Scientist: The target is pyrroloquinoline quinone (PQQ) biosynthesis protein C from Pseudomonadota.

Target sequence: MNPTRYHRLLADTTAARDRFLAIPVLTQALSGGITPALYLAFLEQAYHHVRHTCRLLALAAARTEDTPYREALFDYIAEERGHEAWILDDIAALGGDAVGVASGQPGAACSALVGYVHYAIDRISPYAMLGMVHVLEGMSTLLAQRAADALSHAFRHQGGAGFRYLTTHGALDVDHVAFFERLVNTLCDPDALPVITETARVVYQLYGDIFRDLGQRQEVLHAA

Starting minibinder sequence: MFFRLKEGSPQAEAIVDAAESDDDDDDEDDQIVLFFLFVLTLAGAPKSYRQRAIRAYLRRQRR

Predicted structure:
């Protein structure tokens, strides 16, 4: 029995994922140790990479001759449109400076992440975009377990259909993981998987640097 | 993000219902609501779910 392309992608990116998940501030956040300052700082950095997502997807769509892949990229664009504006709305609702965030500069880590993915799509392969998708989707299983744990704690002696559903099917039933898996497994180009894998490894490091910087920022705020 | 909890999702409803629960004031409860916001944001949940969770968080801050 041969592993699928998606299984191979998971296996070949596990070391990078494990290093990413071991970042102290991310471990803190996933254990429920989020402060308002940390969350607002996270939203600021998220705005600065999310606002490029549709452009990166469109760049990949423009460069690929793989019609099924291009159609999948159009589907991703349809799902992702406007998320950066939603982030600004959230910042404003929480009392943050949404105007200042929108007009401000991203941190170096965020710029490096966006810049690398742009480079990889443009100069290596349009399939590189799926490396970024893989990394950002890699949170779904962990989020499902962490959300289920948090809900179980909050509802220890309370019942609810949503709670029972989450514990039996995972906290987040995100159909996009199944969509991505199917997409990767049906790509015909034999060179696609190596590109996706290497891009995902680099993206785990660069996306992780955003969280490493948030951790340093948090320590400065606590020392004040 | 690349993933969305859809409108009407039982998971999204459970998360926001938990955030809107009228529990006693507690710093751990505030952290749980912020964790729910973190999850909803990473899962790309519709704006309405995140707005409900934010309102619930802000209500707790006024206590």
């Amino acid at each position: 029995m041969n592993p699928t392309r998606y299984h191979r992608l998971l296996a070949d990116t596990t070391a990078a994922r494990d290093r990413f998940l071991a970042i102290p501030v991310l471990t803190q956040a996933l254990s429920g140790g989020i402060t308002p300052a940390l969350y607002l700082a996270f939203l600021e950095q998220a705005y600065h990479h999310v606002r490029h997502t549709c452009r990166l997807l469109a760049l990949a769509a423009a460069r690929t001759e793989d019609t099924p892949y291009r159609e999948a990229l159009f589907d991703y664009i349809a799902e992702e449109r406007g998320h950066e504006a939603w982030i600004l709305d959230d910042i404003a609702a929480l009392g943050g400076d949404a105007v200042g965030v929108a007009s401000g500069q991203p941190g170096a880590a965020c710029s490096a992440l966006v810049g690398y993915v742009h480079y990889a799509i443009d100069r290596i392969s349009p399939y590189a975009m799926l490396g970024m998708v893989h990394v950002l989707e890699g949170m779904s299983t962990l989020l499902a377990q962490r959300a289920a744990d948090a809900l179980s704690h909050a509802f220890r002696h309370q019942g609810g259909a949503g709670f029972r559903y989450l514990t039996t099917h995972g906290a987040l039933d995100v159909d996009h993981v199944a969509f991505f898996e199917r997409l990767v497994n049906t790509l015909c180009d034999p060179d696609a998987l190596p590109v996706i894998t290497e891009t995902a490894r680099v993206v785990y490091q660069l996306y992780g640097d955003i969280f490493r910087d948030l951790g340093q920022r948090q320590e400065v705020l606590h020392a004040a | 993000m690349f993933f969305r909890l859809k409108e009407g999702s039982p998971q999204a409803e459970a998360i926001v219902d938990a955030a809107e629960s009228d529990d006693d004031d507690d710093d751990e409860d505030d952290q749980i609501v912020l964790f729910f916001l973190f999850v909803l944001t990473l899962a790309g949940a519709p704006k309405s779910y995140r707005q409900r969770a934010i309102r619930a968080y802000l209500r707790r801050q006024r206590r």

Colleague: Every structure and every effect on binding we discuss is computed, not measured.

Scientist: The first trial is Q31N, in the binder's second helix, where the glutamine only grazes target G32 and I34. What does a shorter amide do?

Colleague: It is predicted to be harmless. Asparagine brushes the same two residues, so side-chain length probably matters little here. The parent sequence, our best so far, changes only when a variant scores above it, so Q31 stays.

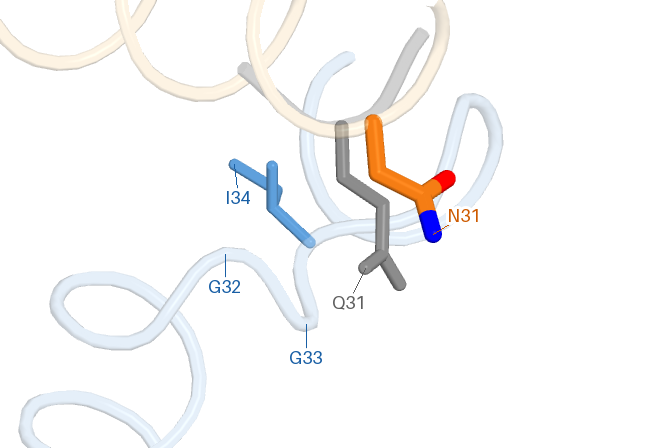
Q31N beside target G32, G33 and I34, with the old side chain in gray, the new one in orange and target residues in blue. Dashes in these pictures mark polar contacts in a single prediction; the description keeps to bonds found in a majority of the models.

Scientist: In the first helix, binder A14 lightly touches target L151, F163 and L166. How does A14L fare?

Colleague: It scores about level with the parent sequence and is set aside. Although leucine is larger, it makes no lasting contact with the target. Nearby hydrophobic residues do not guarantee that added bulk finds a place among them.

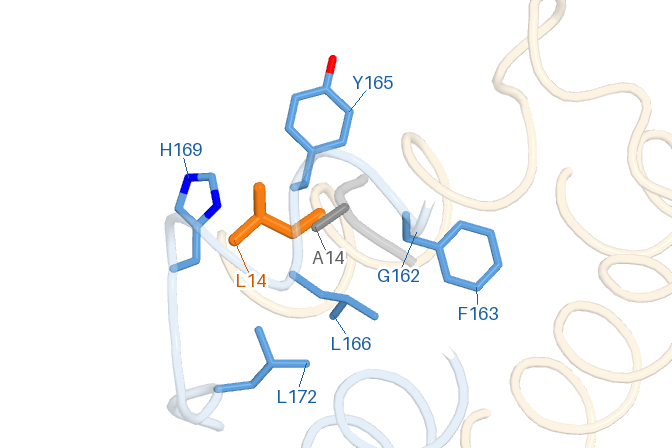
A14L with target F163, Y165, L166, H169 and L172.

Scientist: Binder M1, in the N-terminal loop, forms a backbone hydrogen bond to target E80. What about M1N?

Colleague: The prediction is essentially unchanged, so M1 stays. Asparagine only skims target E79 and H176, and binder F2 also loses its backbone bond to E80. Meanwhile, binder F38 gains contact with target L143, and binder L42 with target M139. These gains may offset the losses.

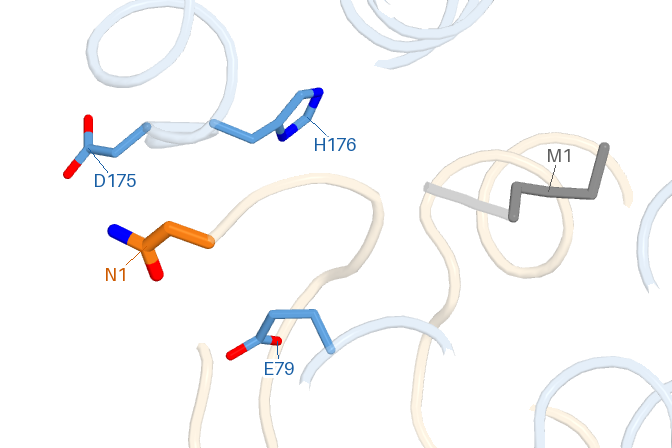
M1N near target E79, D175 and H176, with the old binder laid onto the new pose.

Scientist: Binder A45 lies in the loop between the second and third helices, just within reach of target W86. What happens with A45I?

Colleague: That substitution is predicted to be harmful, and alanine is kept. The variant cannot be placed reliably on the target, so contacts offer no explanation. One possibility is that this short loop has trouble accommodating a bulky, beta-branched side chain.

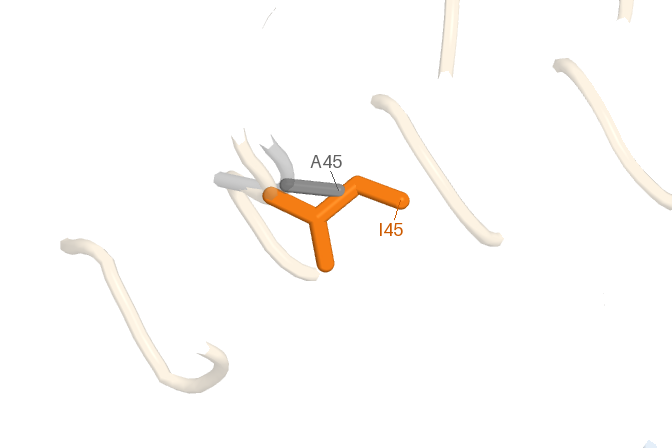
A45I, with no target residue close enough to be drawn.

Scientist: Back in the N-terminal loop, binder K6 has no consistent partner on the target. How does K6Y compare?

Colleague: It comes out about even, and lysine stays. Tyrosine rests against target H176, and binder S21 gains a hydrogen bond to target Q158. However, binder M1 and F2 lose their backbone bonds to target E80, so this looks like an exchange of similarly useful contacts.

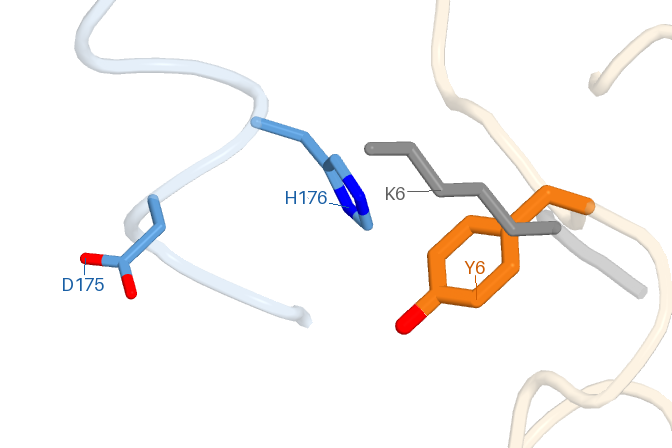
K6Y with target D175 and H176.

Scientist: Binder K47, early in the third helix, lies against target W86 and forms a salt bridge with target D89. What does K47P do?

Colleague: It scores above the parent sequence and is carried forward. Proline gives up the salt bridge but keeps the contact with W86. Its ring suits an aromatic surface, and its restricted backbone often fits the start of a helix. Either could outweigh the lost charge pair.

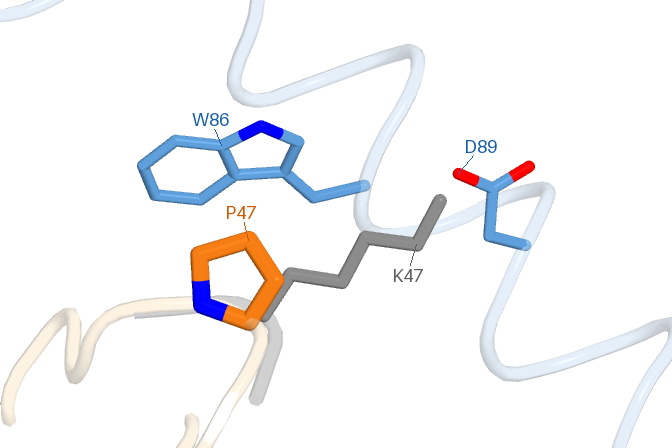
K47P with target W86 and D89.

Scientist: Next is D22L, in the acidic loop after the binder's first helix. The aspartate makes no sustained target contact.

Colleague: This is predicted to be helpful, and L22 joins the parent sequence. Leucine settles against target F155, while binder Q31 gains contact with target G33. The likely benefit is that a nonpolar side chain extends the interface over an aromatic patch poorly suited to a carboxylate.

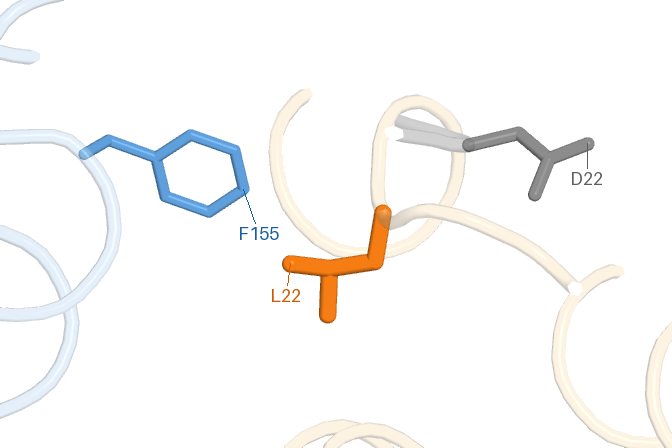
D22L near target F155, with the old binder laid onto the new pose.

Scientist: In the second helix, binder L42 makes hydrophobic contact with target F42 and L143. What comes of L42S?

Colleague: Serine scores above leucine, so the parent sequence takes S42. The leucine contacts give way to a backbone hydrogen bond with target S140. A smaller residue may let the end of the helix sit where that bond can form, so the gain could owe more to size than to the hydroxyl.

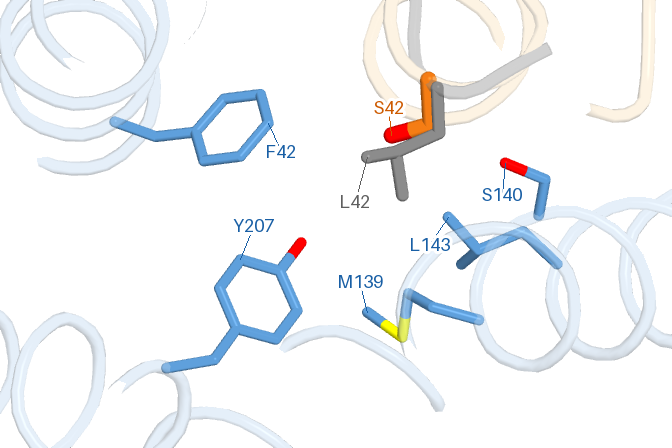
L42S with target F42, M139, S140, L143 and Y207.

Scientist: On the same helix, binder F35 sits against target I34, L143, R146 and A147. And F35M?

Colleague: It is predicted to be harmful, so F35 remains. Methionine retains only A147 among those partners. Elsewhere, binder F3 loses contact with target A144, binder R4 its salt bridge to target E80, and binder Q51 its hydrogen bond to target D90. The broad, rigid ring probably spans this patch and steadies the binder in a way a flexible chain cannot.

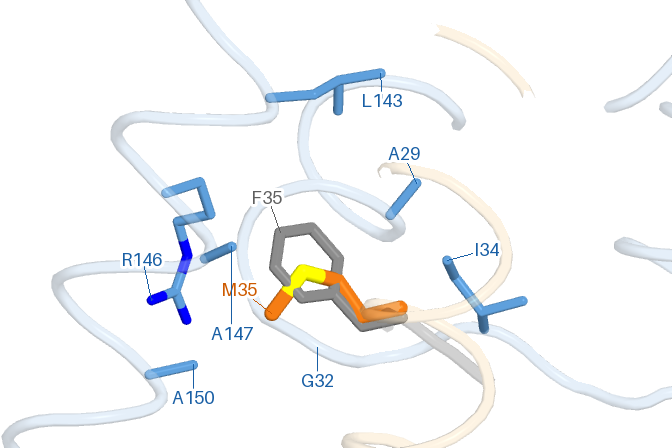
F35M with target I34, L143, R146, A147 and A150.

Scientist: In the current parent sequence, binder K6 forms a salt bridge with target E79. How does K6L turn out?

Colleague: It scores below the parent sequence and is dropped. Leucine finds no stable partner, and the bond from binder Q51 to target D90 disappears too. Losing the charge pair is a plausible cause. That fits the harmless K6Y trial, where lysine has no salt bridge to lose and tyrosine makes a contact of its own.

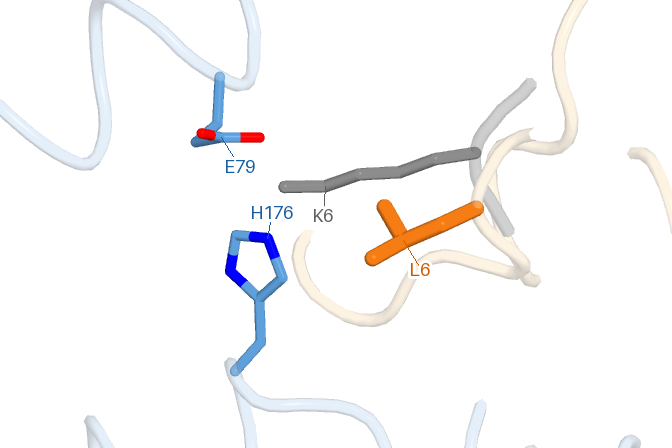
K6L with target E79 and H176.

Scientist: In that same loop, binder F3 now contacts target S140, A144, V174 and H176. What is the effect of F3N?

Colleague: The substitution is predicted to be harmless, though it is not adopted. Asparagine leaves the ring's partners behind and only brushes target E79. The contacts do not explain why this costs so little.

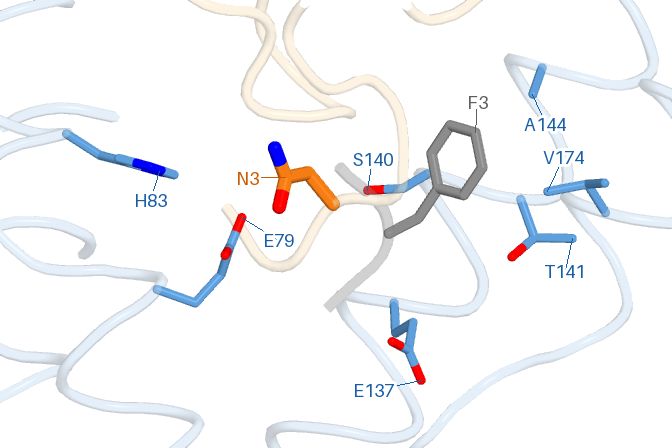
F3N with target E79, H83, E137, S140, A144 and V174.

Scientist: The next trial pairs F3Y with A45V. Binder F3 starts with those same partners, and binder A45 has its glancing contact with target W86.

Colleague: Together they score below the parent sequence, and neither is kept. Tyrosine lies against target S140, T141, A144 and H176, while valine still only grazes W86. Binder R4 loses its salt bridge to target E80, and binder Q51 its bond to target D90. Valine is beta-branched, like the isoleucine in A45I, which makes it a suspect, but this trial cannot separate the two substitutions.

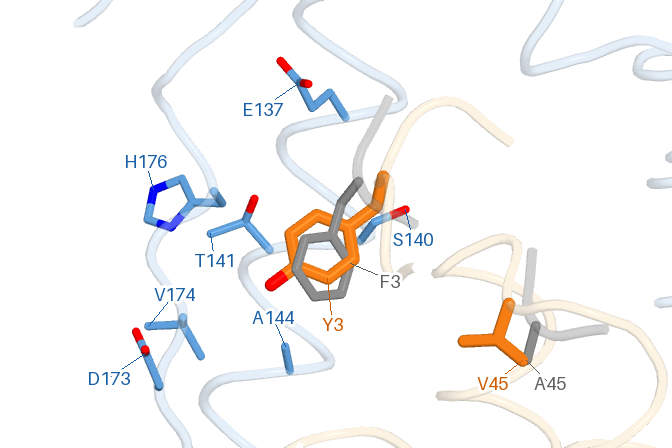
F3Y and A45V, with target S140, T141, A144, V174 and H176.

Scientist: What about F3I alone, putting a branched aliphatic chain where the ring meets target S140, A144, V174 and H176?

Colleague: There is no appreciable predicted change, so F3 stays. Isoleucine instead meets target E79 and H83. Binder R4 trades its salt bridge with target E80 for contacts with target S140 and H176, and binder M1 reaches target F42. The loop seems able to rearrange, which may be why it tolerates both isoleucine and asparagine here.

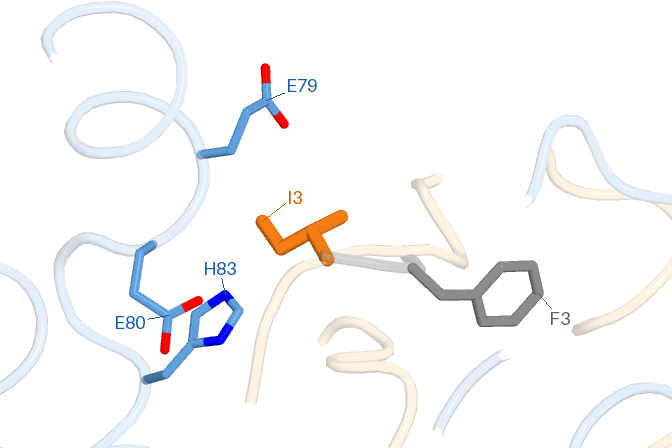
F3I near target E79, E80 and H83, with the old binder laid onto the new pose.

Scientist: Now R4Q comes with Q11M. Binder R4 has that salt bridge to target E80, and binder Q11, in the first helix, rests against target L172.

Colleague: The pair is predicted to be helpful, and both enter the parent sequence. Q4 hydrogen-bonds to target E80 and the backbone of target E79, and lies against E79 and H83. M11 keeps the L172 contact. Binder F3 gains target E137, while binder Q51 loses its bond to target D90. The new hydrogen bonds, a more hydrophobic partner for L172, or both could be responsible.

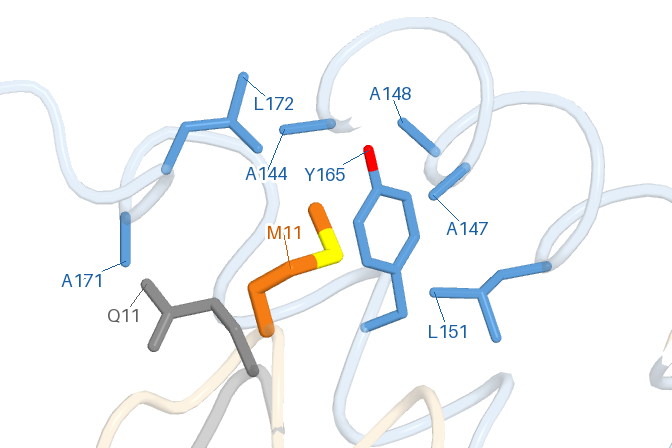
Q11M with target A144, A147, A148, L151, Y165, A171 and L172.

Scientist: Suppose Q4 stays and M11Q returns glutamine to the binder position where methionine touches target L172?

Colleague: That scores below the parent sequence, so M11 is retained. Glutamine still reaches L172, and binder F3 gains target H176, but binder Q4 loses its hydrogen bond to target E80 and binder T41 loses contact with target L43. Methionine therefore contributes when Q4 is present, probably because it suits a leucine neighbor better than an amide does. Whether R4Q helps by itself remains open.

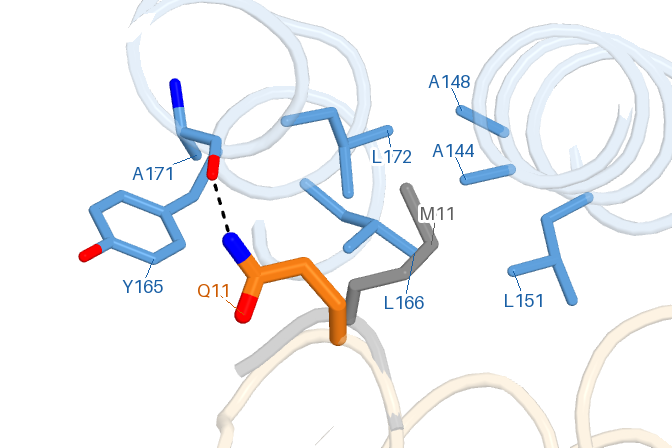
M11Q with target L151, Y165, L166, A171 and L172.

Scientist: Which sequence is best overall?

Colleague: The one carrying R4Q, Q11M, D22L, L42S and K47P. It scores far above the starting sequence, and its interface is predicted with confidence.

Final sequence: MFFQLKEGSPMAEAIVDAAESLDDDDDEDDQIVLFFLFVLTSAGAPPSYRQRAIRAYLRRQRR

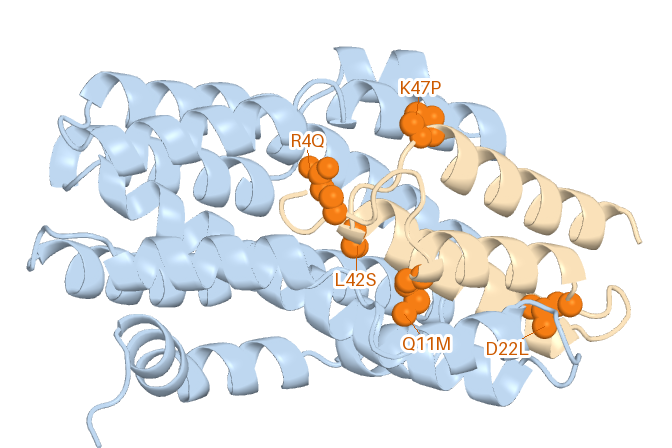
The whole final complex, with the target in pale blue, the binder in pale orange and side chains that differ from the start as orange spheres.

Scientist: So what does this target want from a binder?

Colleague: The predictions favor a largely hydrophobic face on the binder's second helix. Binder L34 through V39 cover a surface including target I34, Y39, F42, L143, A147 and L151, while binder T41 and the backbone of L37 hydrogen-bond to target Y39. On this helix, the aromatic ring at 35 is preferred to methionine, and a small serine at 42 to leucine.

In the binder's N-terminal loop, F2 nestles among target T53, L57, Y76, V133 and L136, and binder M1, F2 and Q4 hydrogen-bond to target E80. Binder position 3 is more permissive. Further along, nonpolar side chains are favored at 11, against target L172, and at 22, which ends up against target A154 while binder A18 and S21 cover target F155.

The third helix places binder P47 against target W86, binder R50 in a salt bridge with target D90, and binder I54 and Y57 against target L94. For positions never varied, such as binder F2, F38 and R50, the case rests on modelled contacts alone.

The predictions argue against isoleucine at binder position 45, and possibly valine too. They also discourage glutamine in place of M11, and leucine in place of K6 once that lysine pairs with target E79. Added hydrophobic bulk is favored only at particular sites, where it finds a nonpolar partner and appears to have room.